The site on the bacterial LexA repressor poses a mixed chemical problem. Nonpolar side chains from strands and loops lie close to arginines and glutamates, so a binder must cover a greasy surface without stranding the charges around it. The binder here is a nanobody (VHH), numbered sequentially along its chain, as is the target. All structures and binding effects come from predicted complexes and their interface scores, not from measurement.

Target sequence: MKSANLTPKQKKIFDFITSFYDKEGYAPSLAEIANKFKKSTTTIYQYVETLKEKGVLTKEDNTWRGISLSSGKSNIFLLGYIAAGEPIEAISNPESVDAPTSMLSGGGLHYALKVKGNSMVDEGIYDGDTVIIHRQETATNGQKVVALINGNEATLKKIYKEKSGFRLQPANSSIKPMFVKQLELRGAVVGIIRKDI

Starting nanobody: QVQLQESGGGLVQPGGSLRLSCAASGDTSSIIEIGWYRQSPGKQRELVATIWFPGATDHVYSVKGRFTISRENAKNAWYLQMNSLKPEDTGVYYCHAWFRSWTTSWGQGTQVTVSS

Computed backbone of the complex, before any changes:
Amino acid sequence: MKSANLTPKQKKIFDFITSFYDKEGYAPSLAEIANKFKKSTTTIYQYVETLKEKGVLTKEDNTWRGISLSSGKSNIFLLGYIAAGEPIEAISNPESVDAPTSMLSGGGLHYALKVKGNSMVDEGIYDGDTVIIHRQETATNGQKVVALINGNEATLKKIYKEKSGFRLQPANSSIKPMFVKQLELRGAVVGIIRKDI
Amino acid sequence: QVQLQESGGGLVQPGGSLRLSCAASGDTSSIIEIGWYRQSPGKQRELVATIWFPGATDHVYSVKGRFTISRENAKNAWYLQMNSLKPEDTGVYYCHAWFRSWTTSWGQGTQVTVSS
Repeated sequence: MKSANLTPKQKKIFDFITSFYDKEGYAPSLAEIANKFKKSTTTIYQYVETLKEKGVLTKEDNTWRGISLSSGKSNIFLLGYIAAGEPIEAISNPESVDAPTSMLSGGGLHYALKVKGNSMVDEGIYDGDTVIIHRQETATNGQKVVALINGNEATLKKIYKEKSGFRLQPANSSIKPMFVKQLELRGAVVGIIRKDI
Repeated sequence: QVQLQESGGGLVQPGGSLRLSCAASGDTSSIIEIGWYRQSPGKQRELVATIWFPGATDHVYSVKGRFTISRENAKNAWYLQMNSLKPEDTGVYYCHAWFRSWTTSWGQGTQVTVSS
């Protein structure tokens, strides 16, 4: 029997999903499961994936309600680590980030990056900072953006459109701007969360 | 390399429905997000809906409640169900993939025209 291969904790989560489905006619969201078991949504995601691997949930059972978290959790994932001049390092199991709703731009889509190392200190951005980024394909002059240059190298600077390319302006006025002919925008910075203590 | 192919566009009357499809070929295991963009006449391309790992969806305000993004895992295909279509929904609709490498890929676009 499929349930015979479950650990006690896996069985509790599976039983909750099943009971919720039987009662409501649809599957619980990750947030509803997380609240029930006092776990993070990332932790619950791992349990759900394990239940799928064990065959007690099918791929068709992926039709659960969209994740509905408190403000800043359901639609903001920590997707990677950023250091200037390096490729962004992807996170294999993204987790949600708590961010104040006042930081989020006008109902737009957002994601997060964690700063790795000290390559961005001249932007006032330090190791371990979480940068909140509004997903957008265009930017206005003077916006601070995350962009890829030279094919895959991350940069986080104010952007200015110029005659034949872009000027990437450091926050430190004693540092020369960078000029590039092309770049790929990955969004505009709307805030920084720093957890010093 | 992943290639994206849109289909399902066409002419439809106001209040009608269309279902757009985005089929992905190649190694789709690296895709972390599929988004639908539209480019209305005389406007810039804008994101209208997205589906993120682990299946979370989001929609911009103007299409919320009318459009639904979804995925069919067995076919490596993503869909945009568009209901209650309005003339202002007219435009070219693009499928867009975001990869773990932080690179992206675009489909070729499919025309949606809403007129009486």

The starting design serves as the current lead until a mutant surpasses it.

## Mutant 1: T104E

T104E is inferior by the score. Thr104, in the nanobody's CDR3, only grazes target Arg186. Glutamate might seem a natural partner for arginine, but the mutant has no reliably predicted binding mode, so no salt bridge can be claimed.

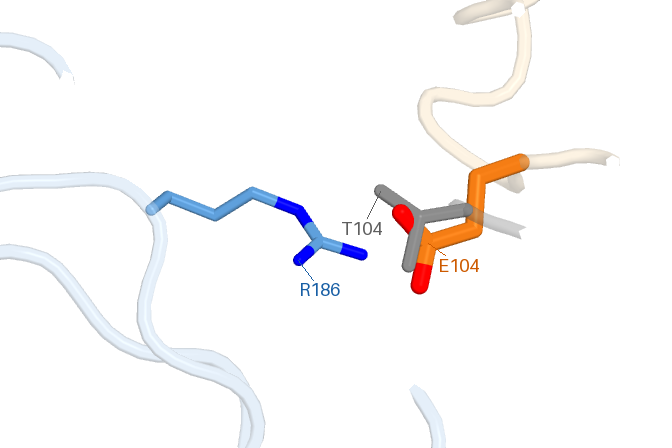
T104E beside target Arg186, with the old side chain gray, the new one orange and target residues blue. Only one of the repeated predictions is pictured each time, with dashes for its possible hydrogen bonds; the text follows the consensus of the predictions, so the two can differ.

## Mutant 2: W102F, T104S

Together, W102F and T104S are computed to be favorable. In CDR3, Phe102 retains tryptophan's packing against target Leu79, Ile88, Tyr111 and Leu113 and its backbone hydrogen bond to Arg186, though it no longer packs against that arginine. Ser104 hydrogen-bonds to Arg186, which threonine hardly reached. The nanobody shifts, and its Asp58 leaves target Asn75. Either replacement could explain the gain, and both enter the current lead.

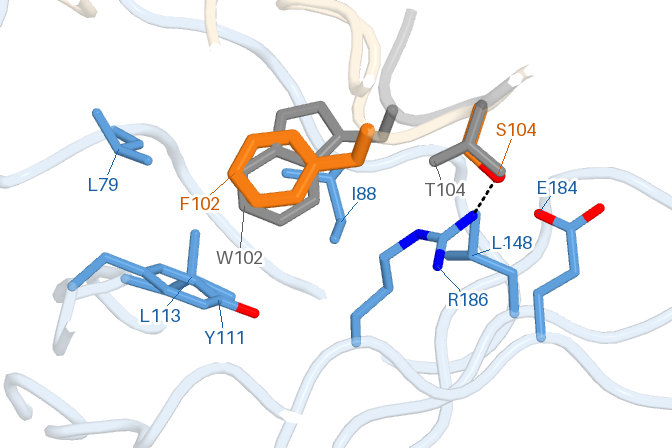
W102F and T104S among target Leu79, Ile88, Tyr111, Leu113 and Arg186.

## Mutant 3: W52V, W98I, F102W

The combination of W52V, W98I and F102W is expected to hurt greatly. In the current lead, Trp52 of CDR2 rests on target Leu79 and Leu109, and Trp98 of CDR3 on Tyr111, Arg135 and Arg186. No dependable complex is predicted. Losing two broad rings is a plausible cause, but the return of Trp102 may contribute.

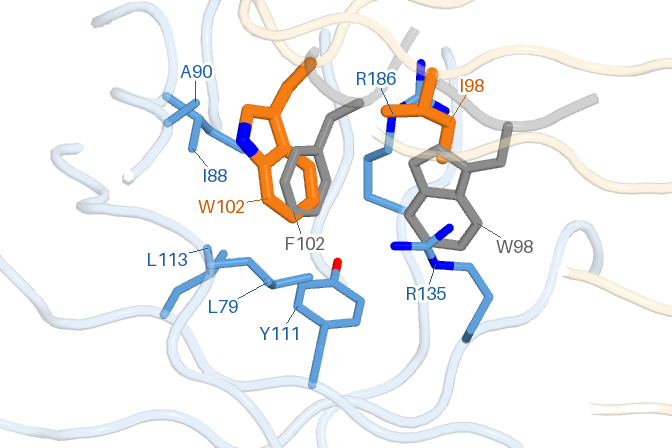
F102W and W98I near target Leu79, Ile88, Tyr111, Arg135 and Arg186.

## Mutant 4: R100I

R100I is computed to be unfavorable. Arg100 of CDR3 packs against target Ala90, whereas isoleucine scarcely reaches it and the nanobody shifts. Arginine's length may matter more here than added hydrophobicity.

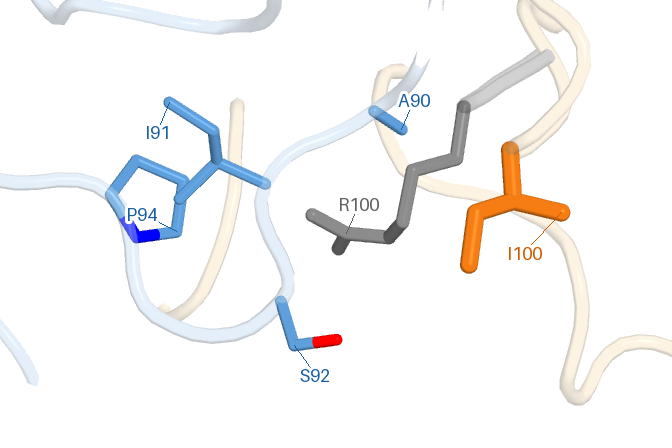
R100I beside target Ala90, Ile91, Ser92 and Pro94.

## Mutant 5: W98G

By the score, W98G is far inferior. Glycine removes the indole that spans target Tyr111, Arg135 and Arg186, and the model finds no convincing placement. An electron-rich ring suits aromatic and cationic neighbors alike, so its loss probably matters, though glycine may also loosen the loop.

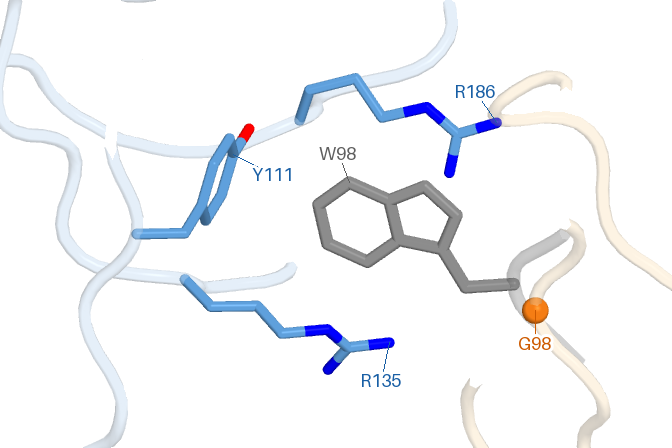
W98G with target Tyr111, Arg135 and Arg186.

## Mutant 6: E33Y

E33Y is expected to hurt. Glu33 in CDR1 forms a salt bridge with target Arg135. Tyrosine instead hydrogen-bonds to that arginine and lies against it, as does binder Trp52 after a shift in the complex. These neutral contacts apparently fail to repay the lost charge pairing.

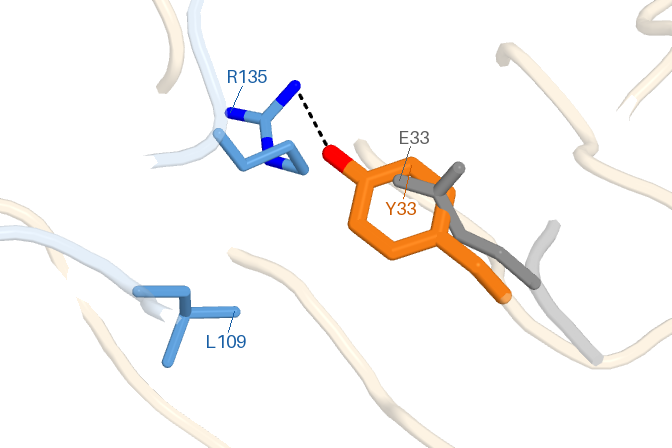
E33Y near target Arg135 and Leu109.

## Mutant 7: W98Y, F102A

Pairing W98Y with F102A is computed to be strongly unfavorable. Tyrosine offers target Tyr111 and the two arginines a smaller ring, while alanine removes the ring that covers Leu79, Ile88 and Leu113. The mutant's placement is uncertain, and the blame cannot be divided.

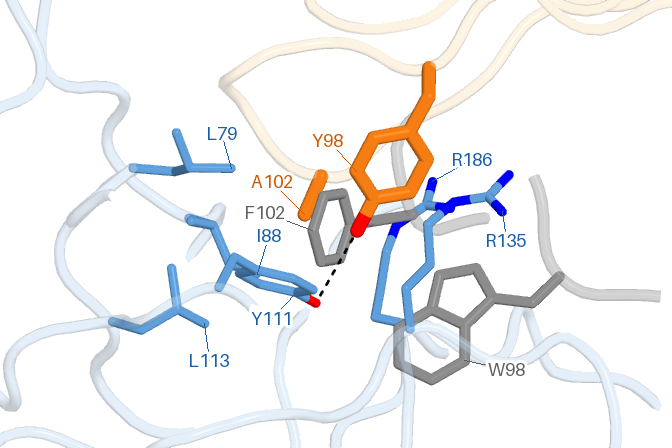
F102A and W98Y among target Leu79, Ile88, Tyr111, Leu113, Arg135 and Arg186.

## Mutant 8: P54L, R100P, F102I

The mutant carrying P54L, R100P and F102I is far inferior by the score. In the current lead, Pro54 of CDR2 contacts target Phe77 and Leu79, Arg100 meets Ala90, and Phe102 covers the nonpolar patch. No trustworthy complex emerges. Moving proline between loops could distort both, and isoleucine may fit poorly where a flat ring sat.

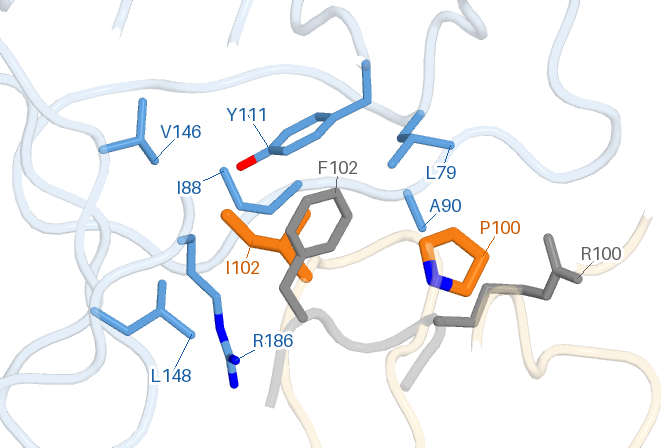
F102I and R100P near target Leu79, Ile88, Ala90, Tyr111 and Arg186.

## Mutant 9: G55M, W98V, S104Y

G55M, W98V and S104Y are jointly expected to hurt badly. Gly55 in CDR2 has no lasting target contact, but Trp98 and Ser104 both engage target Arg186. The binding mode is unresolved. Losing the indole could suffice, as W98G suggests, leaving the other replacements hard to judge.

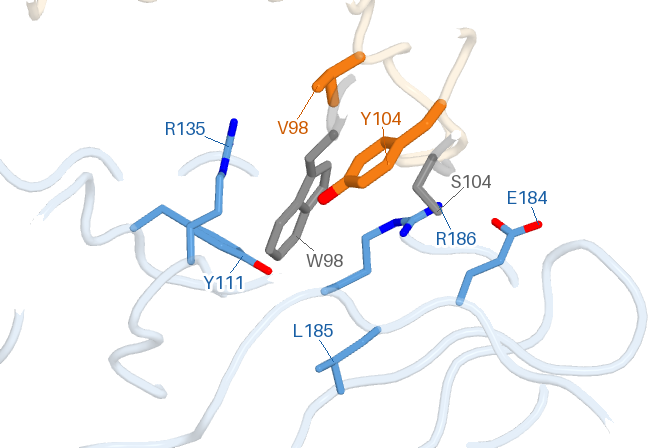
S104Y and W98V near target Tyr111, Arg135, Glu184 and Arg186.

## Mutant 10: W52M, G55V, F102S

Combining W52M, G55V and F102S is computed to be very unfavorable. The binder loses both rings that rest on target Leu79, and valine may restrict the CDR2 backbone. Serine seems ill suited to a nonpolar patch, but without a credible complex the cause stays open.

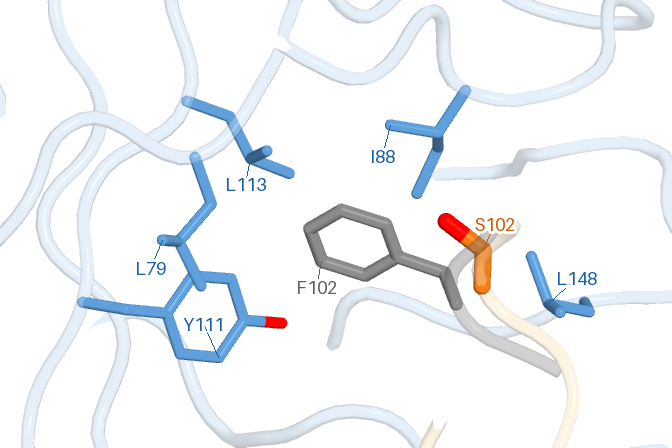
F102S laid onto the earlier design's pose, with target Leu79, Ile88, Tyr111 and Leu113.

## Mutant 11: P54D

P54D is superior by the score. Aspartate keeps proline's contact with target Phe77 and gives up Leu79. As the nanobody shifts, its Trp52 gains Tyr111 and Arg135, and framework Leu47 reaches Glu137. Asp54 forms no salt bridge, so the benefit may come from reseating the binder. This mutant becomes the current lead.

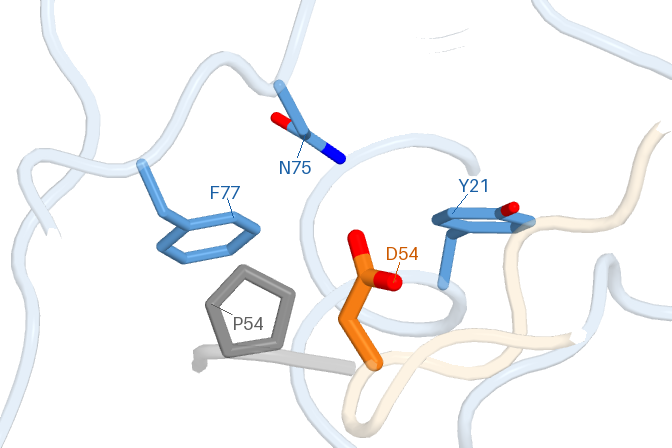
P54D near target Tyr21, Asn75 and Phe77, with the old binder laid onto the new pose.

## Mutant 12: F102H

F102H is expected to hurt severely. In a shifted complex, histidine still meets target Leu79 and Ile88 and adds a hydrogen bond to the Leu79 backbone. However, it loses packing against Tyr111, Leu113 and Arg186, along with the backbone hydrogen bond to Arg186. A smaller, polar ring seems unable to cover this patch.

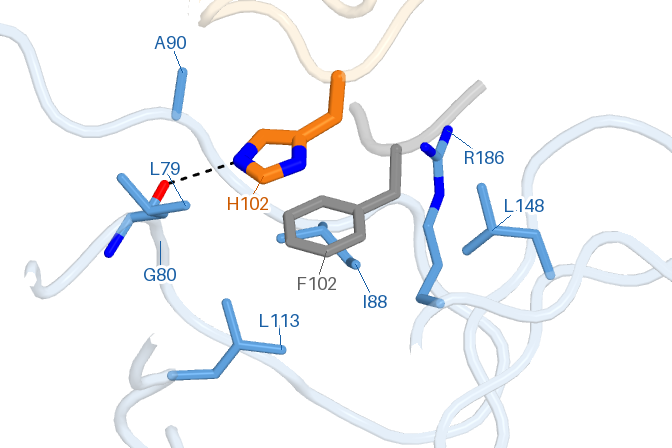
F102H among target Leu79, Ile88, Leu113 and Arg186.

## Mutant 13: I32S

I32S is computed to be highly unfavorable. Ile32 in CDR1 only brushes target Leu79, yet the mutant cannot be placed reliably. So light a contact does not explain the result; isoleucine may support the binder's own loops.

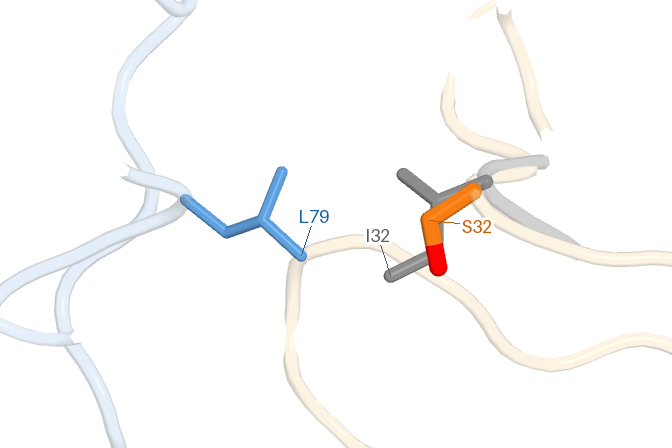
I32S laid onto the earlier design's pose, beside target Leu79.

## Mutant 14: A56R, F99L, S101G

With A56R, F99L and S101G, the mutant is far superior by the score. Ala56 in CDR2 merely skims target Leu109, whereas arginine lies against Phe77 and hydrogen-bonds to the Pro94 backbone. In CDR3, position 99 has no persistent target contact before or after, and Gly101 lightly approaches Pro87, Ile88 and Leu148, where serine grazed only Ile88.

The nanobody adopts a different binding mode, in which Trp52 packs against target Leu79, Ala90 and Pro94 and hydrogen-bonds to the Ile91 backbone. Arginine's new contacts are suggestive, but credit belongs to the set, and all three replacements join the current lead.

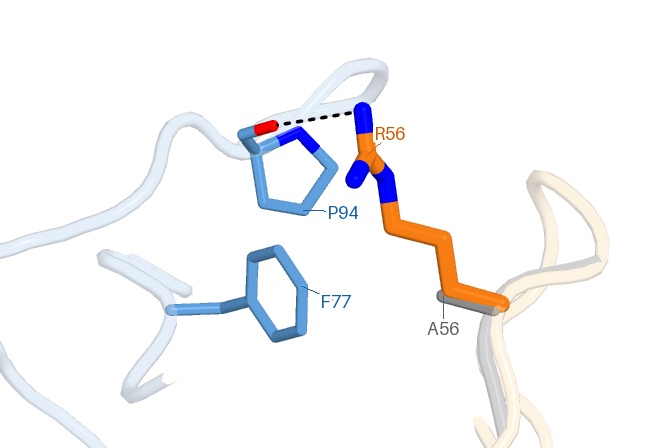
A56R with target Phe77 and Pro94, the old binder laid onto the new pose.

## Mutant 15: R56S, D58Y, F102W

R56S, D58Y and F102W together are expected to hurt greatly. In a changed binding mode, Ser56 loses the Pro94 hydrogen bond and only skims target Asn75 and Phe77. Position 58 in CDR2 moves from Leu109 to Gly107 and Gly108. Trp102 trades Ala90 for packing against Tyr111 and Arg186, resuming its original contacts. Losing arginine's reach may matter, but no replacement is isolated.

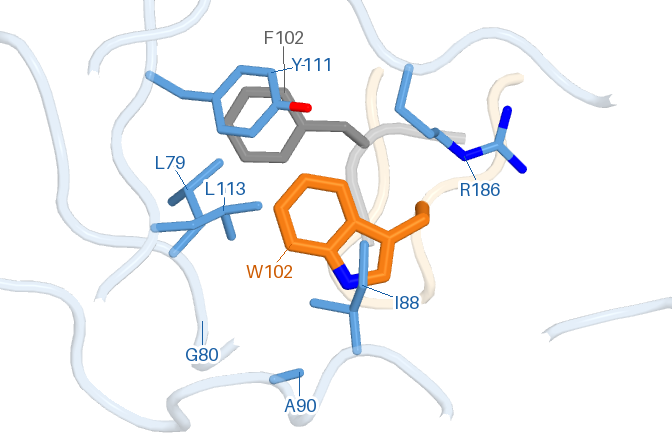
F102W near target Leu79, Ile88, Ala90, Tyr111 and Arg186, with the old binder laid onto the new pose.

## Mutant 16: W52M

By the score, W52M is far inferior. Methionine touches only target Leu109, giving up Leu79, Ala90, Pro94 and the Ile91 hydrogen bond. As the binder shifts, its Phe53 moves from Ile91 to Pro94, and its Thr103 leaves Asn152. A flexible thioether probably cannot replace the indole's broad face and hydrogen-bond donor.

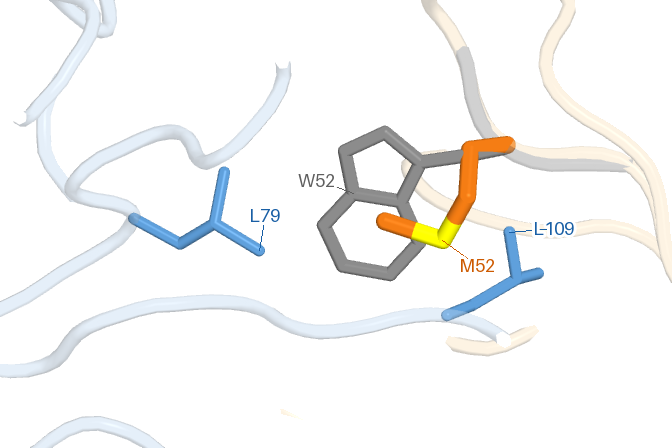
W52M near target Leu79 and Leu109, with the old binder laid onto the new pose.

## Mutant 17: R56V

R56V is computed to be strongly unfavorable. Valine settles against target Leu109 in a different binding mode, without the Phe77 contact or Pro94 hydrogen bond. Alanine and serine also lack that bond, which suggests that this position needs a long hydrogen-bond donor.

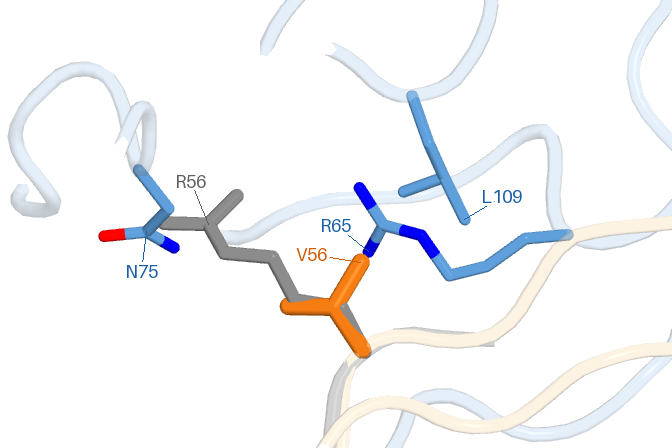
R56V near target Arg65, Asn75 and Leu109, with the old binder laid onto the new pose.

## Mutant 18: E33S, T50P

E33S with T50P is expected to hurt badly. Ser33 reduces the salt bridge with target Arg135 to a hydrogen bond. Pro50 in CDR2 packs against Leu109, which threonine only grazed. The binder shifts: Trp52 and Asp54 gain Phe77 and Trp52 gains Leu109, but Ile32 and Trp52 leave Ala90, and Leu47 leaves Leu109. The lost charge echoes E33Y, although proline may also strain the backbone.

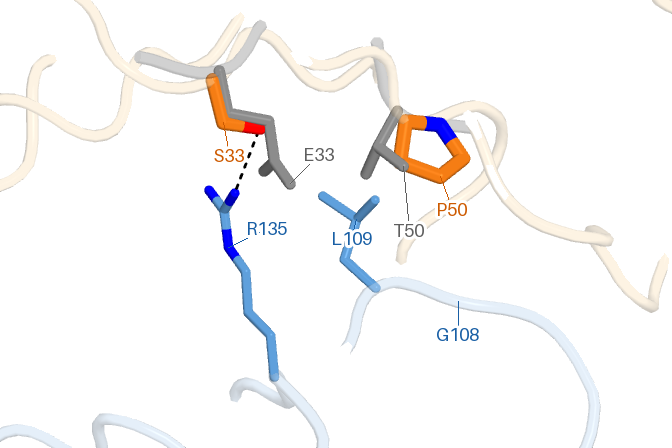
E33S and T50P near target Gly108, Leu109 and Arg135, with the old binder laid onto the new pose.

## What the predictions favor

The best design is mutant 14, carrying P54D, A56R, F99L, S101G, W102F and T104S. It is far superior to the start by the score, and its interface is predicted with confidence.

Final nanobody: QVQLQESGGGLVQPGGSLRLSCAASGDTSSIIEIGWYRQSPGKQRELVATIWFDGRTDHVYSVKGRFTISRENAKNAWYLQMNSLKPEDTGVYYCHAWLRGFTSSWGQGTQVTVSS

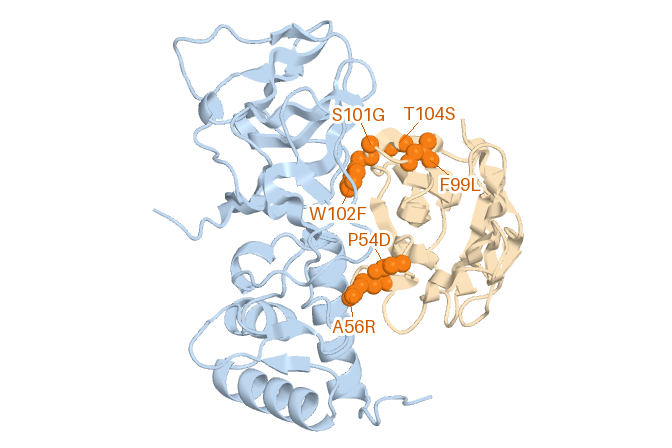
The whole final complex, with the target pale blue, the binder pale orange and side chains that differ from the start as orange spheres.

The predictions favor large rings at three binder positions: Trp52 against target Leu79 and the Ala90 to Pro94 loop, Trp98 across Tyr111, Arg135 and Arg186, and Phe102 over Leu79, Ile88, Ala90 and Leu113. Around them, they favor a carboxylate at position 33 for Arg135, a long donor at 56 for the Pro94 backbone, and probably a small hydroxyl side chain at 104 for Arg186. The framework extends the modelled interface, with Arg45 pairing with target Glu137 and Leu47 and Val60 covering Leu109.

Ile32, Asp54 and Arg100 are each preferred to the alternative tested singly, while Leu99 and Gly101 have support only alongside Arg56. The predictions argue against removing the three rings, making position 102 polar, neutralizing position 33, shortening position 56, or placing glutamate at 104 merely because an arginine is near.